# Reading a nanobody's grip on a cupin barrel, one substitution at a time

## Which surface does the binder cover?

Mostly strand, with some neighbouring loop. The patch is largely greasy and aromatic, with a few charged side chains around it. It belongs to a Cupin 2 conserved barrel domain-containing protein, and the binder is a nanobody. All structures and outcomes here are computed from predicted models and their interfaces, not measured.

Target sequence: MMKVEPKQFGKLNGSLYSFEEVGDTLPMHDHSEGGVHVTFILSGSFRIHGGGWEMVSKAGAFIDWEPGQFHEFIALEPNSRCLNVLKNVLPIVEPFPPGA

Starting nanobody sequence: EVQLVESGGGLVQPGGSLRLSCAASGRGFGTLSMAWFRQAPGQEREFVAGIDHTGLDFLYADSVRGRFTNSRDNSKNTLYLQMNSLRAEDTAVYYCAASLSKSLLDFFRNPGDAYWGQGTLVTVSS

Folding the sequences together gives this model.
């Protein structure tokens, strides 16, 4: 079973994902609407699928995602965990111009 | 400055295996993200497999996943590519690439300004 716990680090929001069993999955998604994030691999390891590629990422690694990079996480070890932290976007509340 | 020399290419039958090596020299091997690319005649160079500088992230193109395994030995400053279940479409010149600042996903998207070896030819033919 995969569990999600919201986390806050001062002004930064994040989510702790806990994957109890091998094969537990966070399905394919991107963050184009929810902002850009960094994923920290805290324990265990993951197979991660995206557009045209597959990644294996082990505890201690981090992945700095670009907008629109679809990805799906699959736990390779029991009790694998990763932490998503939304990047600090400065408090300019108006949208950036297209292509900026 | 980094110099990269590939070896291990050759002629192999479909379904066979080869192991490529990339010997690196120069400073900073342990800080480099490293990757294999390949180029068939008349085709653009494409990403095959990569390992980041920590050895904790492994990236594979979908065309080779499950068949190729990338590894690195920092004590020998060497990157390896184990190629199994080879197919005719794997025929190409294989290049080793390295970068101080390029992530594996950046290698996948934008191979551009890395250090490059001279390549080793792999031919898969019956």
């Amino acid at each position: 079973m995969m569990k999600v716990e919201p986390k806050q680090f001062g002004k930064l929001n994040g989510s702790l994902y806990s994957f109890e069993e091998v094969g537990d999955t966070l399905p394919m998604h991107d963050h184009s609407e929810g902002g850009v994030h960094v994923t920290f691999i805290l324990s265990g390891s993951f197979r991660i699928h995206g557009g045209g590629w597959e990644m294996v990422s082990k505890a201690g690694a981090f992945i700095d995602w670009e907008p629109g990079q679809f990805h799906e996480f699959i736990a390779l070890e029991p009790n694998s965990r990763c932490l998503n932290v939304l990047k600090n976007v400065l408090p300019i509340v108006e949208p950036f111009p297209p292509g900026a | 400055e980094v110099q990269l020399v590939e070896s291990g290419g050759g002629l192999v039958q479909p379904g066979g295996s080869l192991r490529l090596s990339c010997a690196a020299s120069g400073r900073g091997f342990g800080t480099l993200s490293m990757a294999w690319f390949r180029q068939a005649p008349g085709q653009e160079r494409e990403f095959v497999a990569g390992i980041d500088h920590t050895g904790l992230d492994f990236l594979y193109a979908d065309s080779v996943r499950g068949r190729f395994t990338n590894s690195r030995d920092n004590s020998k400053n060497t990157l390896y590519l184990q190629m199994n279940s080879l197919r005719a479409e794997d025929t190409a010149v294989y290049y080793c690439a390295a970068s101080l600042s390029k992530s594996l996903l950046d290698f996948f998207r934008n191979p551009g300004d890395a250090y490059w070896g001279q390549g080793t030819l792999v031919t898969v033919s019956s």

Numbering is sequential along each chain.

## What holds the starting design in place?

In the second binding loop (CDR2), binder Leu56 and Phe58 pair backbone to backbone with target Lys58 and Val56, while binder Asp57 hydrogen-bonds to target Ser57. Binder Leu59 lies against target Trp53 and Met55. Just beyond, in the framework, binder Tyr60 and Asp62 bond with the strand's backbone, and Arg65 forms a salt bridge with target Glu54. From the third loop (CDR3), binder Leu105 and Phe108 cover target Trp53, with Leu105 also reaching Met55 and Trp65. This design is the first baseline.

## Step 1: Leu105→Phe

Does the Leu105→Phe variant show enhanced affinity over the baseline?

No, predicted affinity is diminished, and by a wide margin. Binder Leu105, in CDR3, rests on target Trp53, Met55 and Trp65. With phenylalanine there, the model no longer settles on a trustworthy placement, so no new contacts can be read. The larger, flatter ring may not suit this setting. The baseline stays as it was.

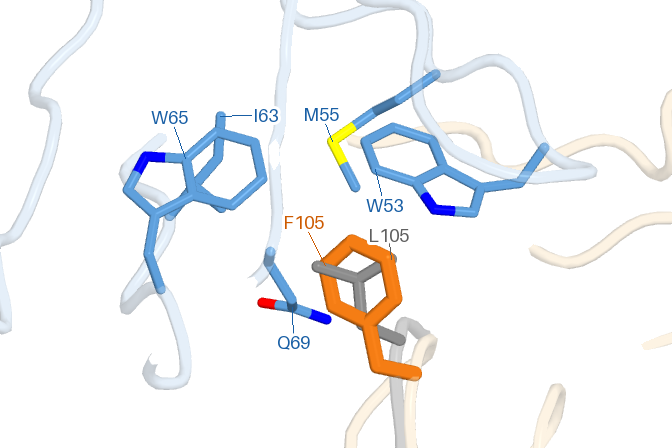
Close-up of Leu105→Phe, with the old side chain gray, the new one orange and target residues including Trp53, Met55 and Trp65 blue. These views use one predicted model apiece and draw its polar contacts as dashes; the description keeps to bonds found in a majority of the models.

## Step 2: Leu59→Val + Leu105→Tyr

What is the expected affinity change for the Leu59→Val + Leu105→Tyr variant?

A large decrease. Binder Leu59 and Leu105 both lie on target Trp53 and Met55, and Leu105 also touches Trp65. After the double substitution the binder's placement is uncertain at both positions. One side chain shrinks while the other grows and gains a polar group, and either could be the problem; the pair does not show which. The baseline is unchanged.

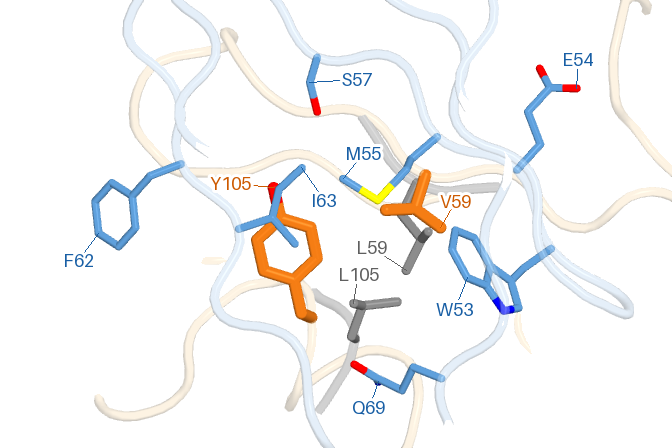
Close-up of Leu59→Val and Leu105→Tyr, with target residues including Trp53, Met55 and Phe62.

## Step 3: Asp57→Phe

True or false: Asp57→Phe would boost the binder's affinity for the target.

False; predicted affinity goes down steeply. Binder Asp57, in CDR2, hydrogen-bonds to target Ser57. Phenylalanine's side chain cannot form such a bond, which probably contributes to the loss, though the variant has no reliable pose from which to confirm it. The baseline keeps Asp57.

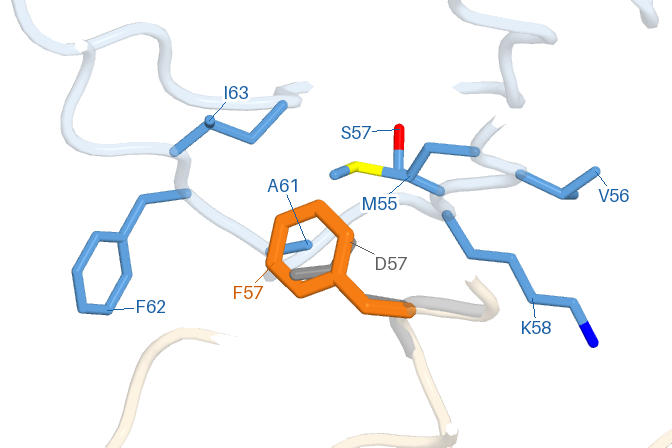
Close-up of Asp57→Phe, with target residues including Met55, Ser57 and Phe62.

## Step 4: Phe58→Trp

Would Phe58→Trp likely compromise the hold of the binder on the target?

Yes, severely, according to the prediction. Binder Phe58 pairs through its backbone with target Val56, and its ring covers Val56 and Lys58. The tryptophan version yields no dependable arrangement to compare. Its greater bulk may be too much beside the strand. Phe58 remains in the baseline.

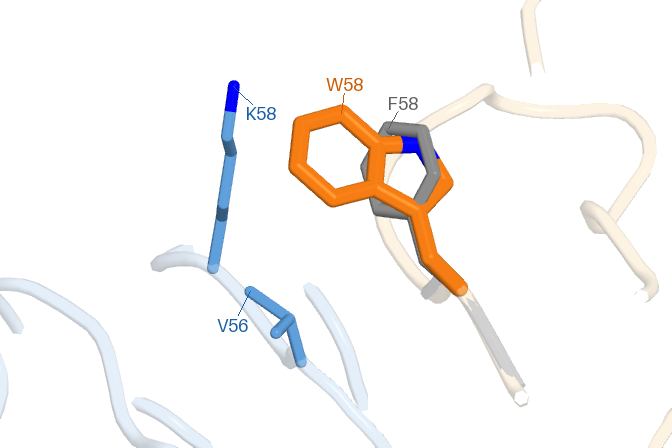
Close-up of Phe58→Trp, with target residues Val56 and Lys58.

## Step 5: Arg109→Tyr

Had the baseline carried Arg109→Tyr, would the binder have held onto the target more firmly?

Yes, more firmly, by a plain margin in the prediction. Arg109, in the binder's CDR3, makes only slight contact with target Glu66 and Gln69. Tyr109 forms a hydrogen bond with target Trp53 and lies against both Trp53 and Gln69. An aromatic side chain with a polar group plausibly suits this spot, and the gain comes despite binder Phe58 losing its contact with target Lys58. Tyr109 is carried into the new baseline.

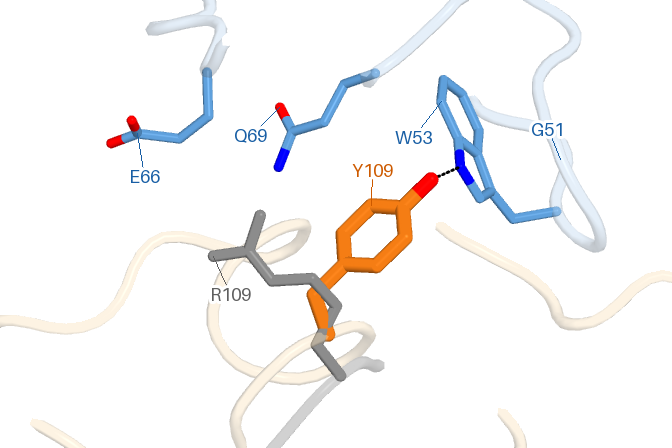
Close-up of Arg109→Tyr, with target residues including Trp53, Glu66 and Gln69.

## Step 6: Leu105→Phe, on the new baseline

Could you give a verdict on Leu105→Phe, now alongside Tyr109: a help, a hindrance, or neither for binding the target?

A hindrance, and a large one by prediction. The leucine still covers target Trp53, Met55 and Trp65, and replacing it again leaves the binder without a clear position. Tyr109 evidently does not make the bigger ring acceptable; the contacts cannot show why. Leu105 stays in the baseline.

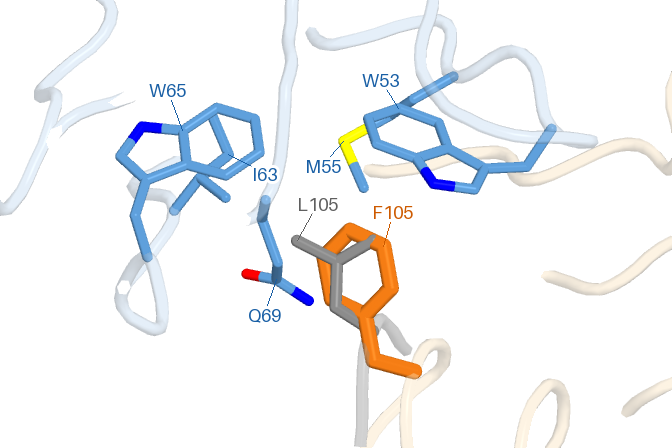
Close-up of Leu105→Phe in the Tyr109 background, with target residues including Trp53, Met55 and Trp65.

## Step 7: Asp57→Asn + Leu105→Phe

Does the Asp57→Asn + Leu105→Phe variant show enhanced affinity over the baseline?

Yes, predicted affinity is greatly enhanced. Asn57 keeps the hydrogen bond to target Ser57, adds one to the backbone of target Phe62, and touches Met55. Phe105 keeps all of leucine's contacts and adds target Gln69. Elsewhere, binder Arg65 gains a hydrogen bond to target His49, while Tyr109 loses its bond and its packing with Trp53.

Phe105 alone fails on this same baseline, so asparagine appears to matter, perhaps because it is polar without carrying a charge. Asn57 alone is untested, so the gain belongs to the pair. Both substitutions are carried forward.

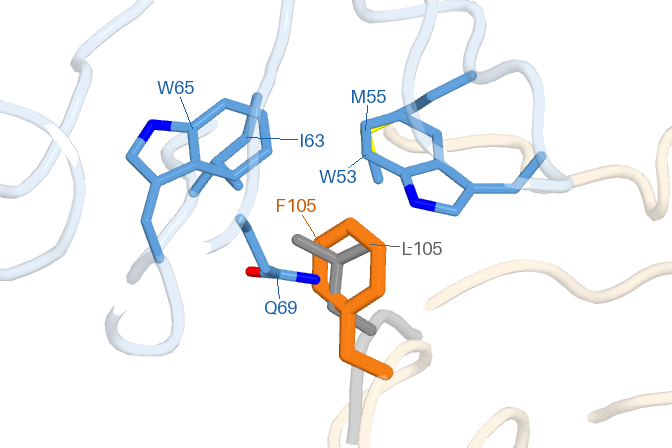
Close-up of Leu105→Phe from the double substitution, with target residues including Trp53, Met55, Trp65 and Gln69.

## Step 8: Asn57→Phe + Asp106→His

What is the expected affinity change for the Asn57→Phe + Asp106→His variant?

A large decrease. Binder Asn57 holds target Ser57, the backbone of Phe62, and Met55; binder Asp106 sits near target Glu66, a like charge. Histidine could ease that repulsion, but the model offers no firm pose for either new residue. Losing asparagine's hydrogen bonds is a likely factor, in line with the earlier failure of phenylalanine at 57. The effect of His106 alone remains unknown, and the baseline stands.

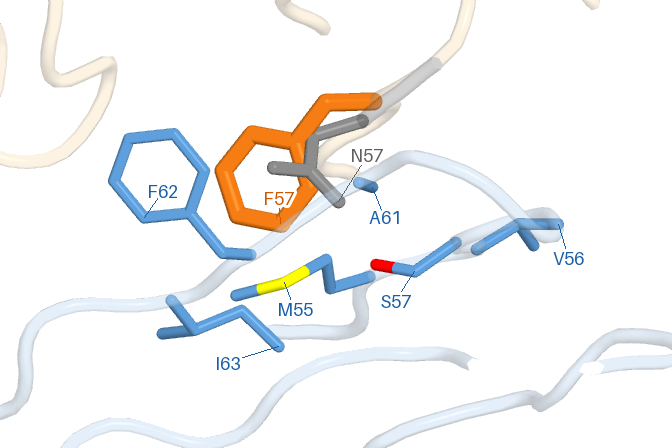
Close-up of Asn57→Phe from the double substitution, with target residues including Met55, Ser57 and Phe62.

## Step 9: Leu56→Ile

True or false: Leu56→Ile would boost the binder's affinity for the target.

False; predicted affinity goes down sharply. Isoleucine keeps the backbone pairing with target Lys58 and still covers Gly60 and Ala61, but no longer lies against Lys58. Binder Asn57 also loses its contact with target Met55. Leucine's different shape may fit better, yet these losses look too modest to explain so large a drop. Leu56 stays.

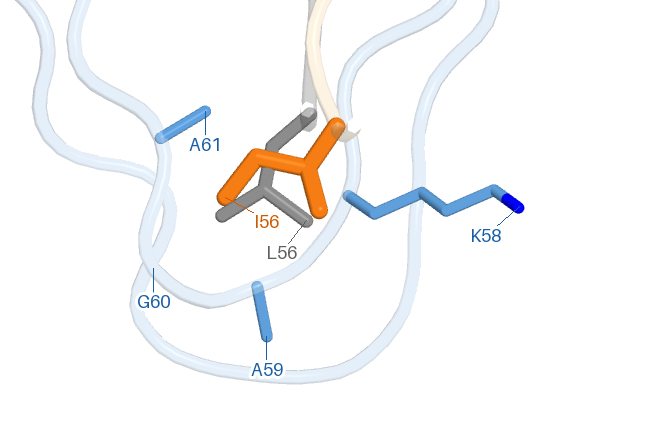
Close-up of Leu56→Ile, with target residues Lys58, Ala59, Gly60 and Ala61.

## Step 10: Asn57→Lys + Phe105→Asn

Would Asn57→Lys + Phe105→Asn likely compromise the hold of the binder on the target?

Yes, and badly, in the prediction. Asn57 supplies hydrogen bonds to target Ser57 and the backbone of Phe62, while Phe105 covers target Trp53, Met55, Trp65 and Gln69. Neither replacement has a pose worth interpreting. Exchanging a greasy ring for a small polar side chain probably costs contact, but the lysine could be equally to blame. The baseline keeps both residues.

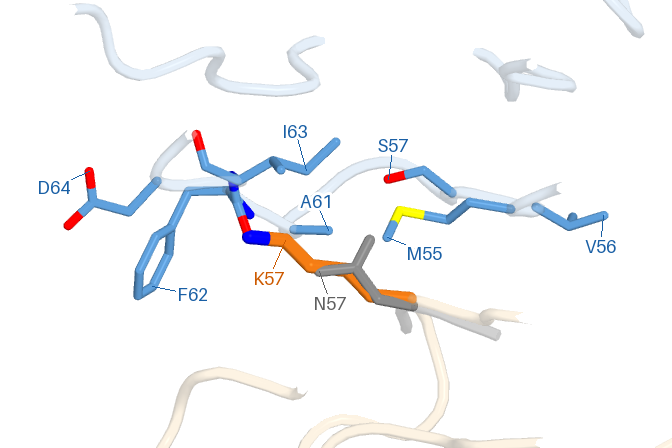
Close-up of Asn57→Lys, the variant laid onto the earlier design's pose, with target residues including Met55, Ser57 and Phe62.

## Step 11: Gly28→Thr + Asn110→Asp

Had the baseline carried Gly28→Thr + Asn110→Asp, would the binder have held on more firmly?

No, about as firmly as before, by prediction. Binder residues 28, in CDR1, and 110, in CDR3, have no lasting contact with the target before or after. With nothing to grip there, little change is unsurprising. Neither substitution is kept.

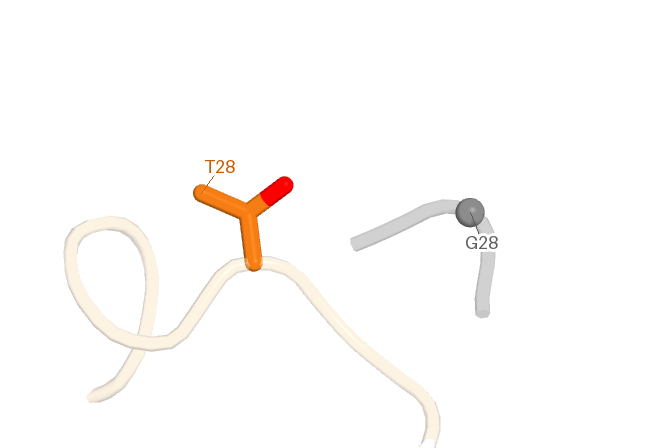
Close-up of Gly28→Thr, the old binder laid onto the new pose, with no target residue near enough to draw.

## Step 12: Thr54→Gly + Asn110→Asp

Could you give a verdict on Thr54→Gly + Asn110→Asp: a help, a hindrance, or neither?

Neither, really; predicted binding is about level. Binder position 54 is in CDR2 but, like 110, never settles against the target, with either residue. Distance from the interface probably explains the result. The baseline is unchanged.

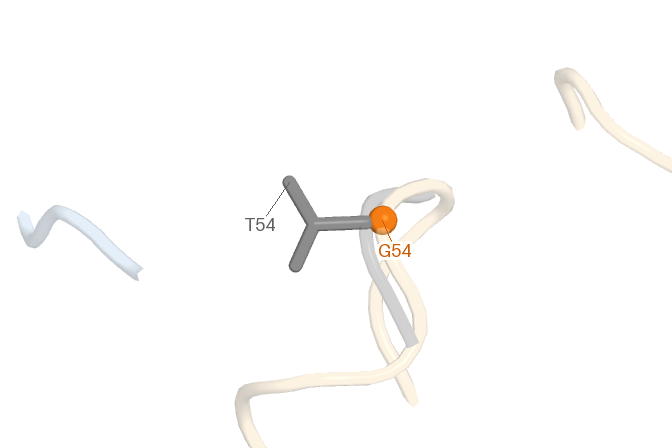
Close-up of Thr54→Gly, with no target residue near enough to draw.

## Step 13: Tyr109→His

Does the Tyr109→His variant show enhanced affinity over the baseline?

No, predicted affinity is comparable. Tyr109 now only grazes target Trp53 and Gln69. His109 hydrogen-bonds to target Glu66, and binder Phe105 gains contact with that residue, but binder Arg65 loses its bond to target His49. The gains and the loss may offset each other. Tyr109 stays.

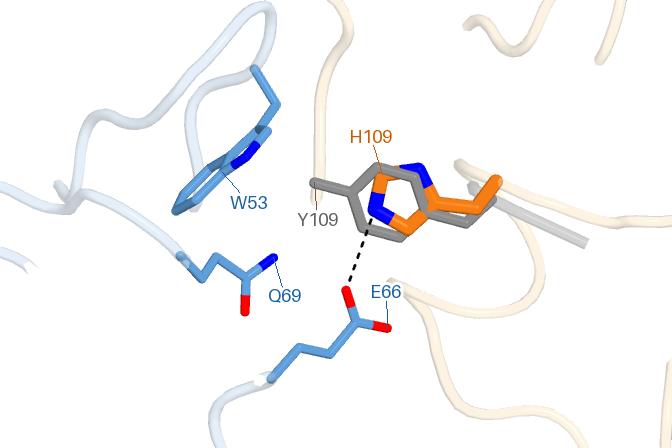
Close-up of Tyr109→His, with target residues Trp53, Glu66 and Gln69.

## Step 14: Phe58→Val + Phe108→Met

What is the expected affinity change for the Phe58→Val + Phe108→Met variant?

None to speak of. Val58 keeps the backbone pairing with target Val56 but loses the ring's cover over Val56 and Lys58, and binder Leu56 also lets go of Lys58. Met108 still lies on target Trp53, as Phe108 does. The preserved pairing and greasy contact may be enough, though the two effects cannot be separated. The baseline keeps both phenylalanines.

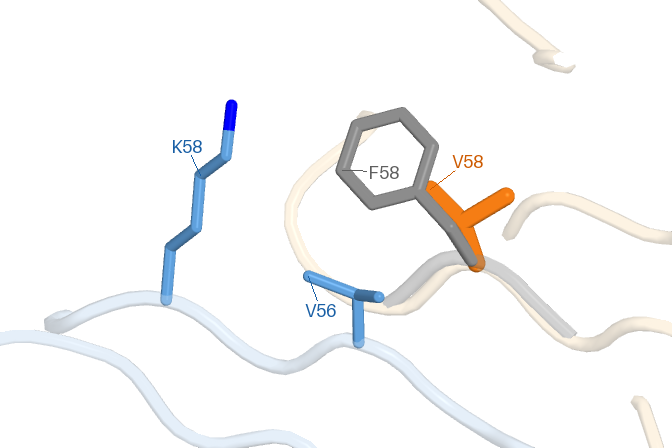
Close-up of Phe58→Val from the double substitution, with target residues Val56 and Lys58.

## Step 15: Leu59→Ser

True or false: Leu59→Ser would boost the binder's affinity for the target.

False; predicted affinity stays level. Leucine covers target Trp53 and Met55. Serine keeps Met55 and hydrogen-bonds to the backbone of target Glu54. Binder Leu104 and Phe105 gain greasy contacts, but Tyr60 and Asp62 each lose a backbone bond to the strand. Serine's polar bond may help compensate for lost cover. Leu59 remains.

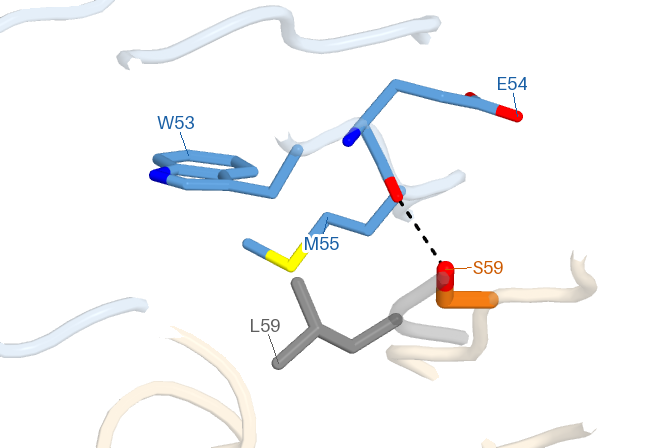
Close-up of Leu59→Ser, with target residues Trp53, Glu54 and Met55.

## Step 16: Leu100→Arg + Phe108→Tyr

Would Leu100→Arg + Phe108→Tyr likely compromise the hold of the binder on the target?

Unlikely; the predicted hold stays about the same. Position 100, in CDR3, has no steady contact with either residue. Tyr108 still covers target Trp53 and adds a hydrogen bond to the backbone of Gly52, while binder Asn57 loses touch with Met55. That trade may explain the level result. The baseline stands.

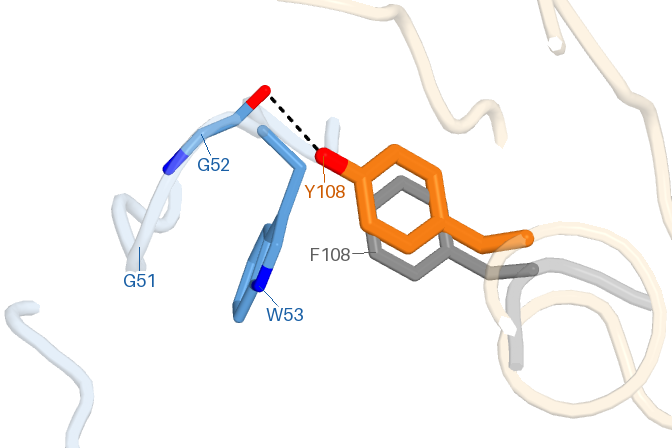
Close-up of Phe108→Tyr from the double substitution, with target residues Gly51, Gly52 and Trp53.

## Which design finishes as the overall best?

The one from step 7, carrying Asp57→Asn, Leu105→Phe and Arg109→Tyr. It is predicted to bind far better than the starting design.

Final nanobody sequence: EVQLVESGGGLVQPGGSLRLSCAASGRGFGTLSMAWFRQAPGQEREFVAGIDHTGLNFLYADSVRGRFTNSRDNSKNTLYLQMNSLRAEDTAVYYCAASLSKSLFDFFYNPGDAYWGQGTLVTVSS

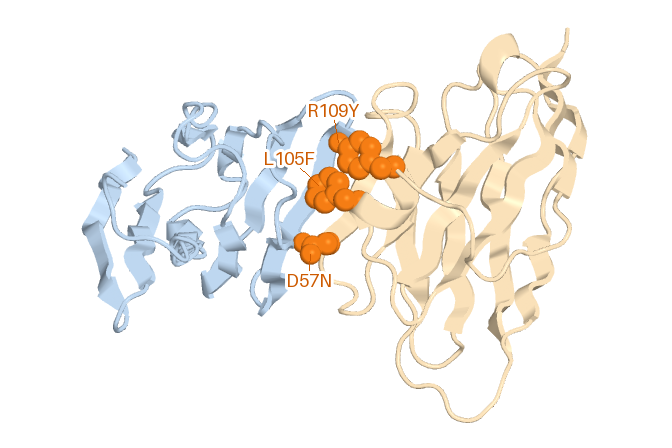
The whole final complex, target pale blue and binder pale orange, with side chains that differ from the start as orange spheres.

## What does this target want from a binder?

The predictions favor a CDR2 that lines up with the target strand. Leucine is the better choice at 56, where even isoleucine costs a great deal. Position 57 favors a small, uncharged, hydrogen-bonding side chain: asparagine succeeds together with Phe105, whereas phenylalanine fails both alone and in a pair. Lysine also fails, but only in a pair. At 58, tryptophan is best avoided, while valine is tolerated alongside Met108. Position 59 accepts serine, so its leucine is not essential.

In CDR3, target Trp53 and Met55 favor greasy cover from position 105, but the fit depends on its partners: phenylalanine is predicted to work with Asn57 and to fail with Asp57. At 108, phenylalanine, methionine and tyrosine all cover Trp53 with similar results, the latter two tested only in pairs. Position 109 favors tyrosine over arginine, with histidine about equal.

Binder Tyr60, Asp62 and Arg65 hold the strand's edge but are never varied, so their importance is inferred from contacts alone. Asp106, near target Glu66, remains an open question. Changes at 28, 54, 100 and 110, away from the target, are predicted to offer little.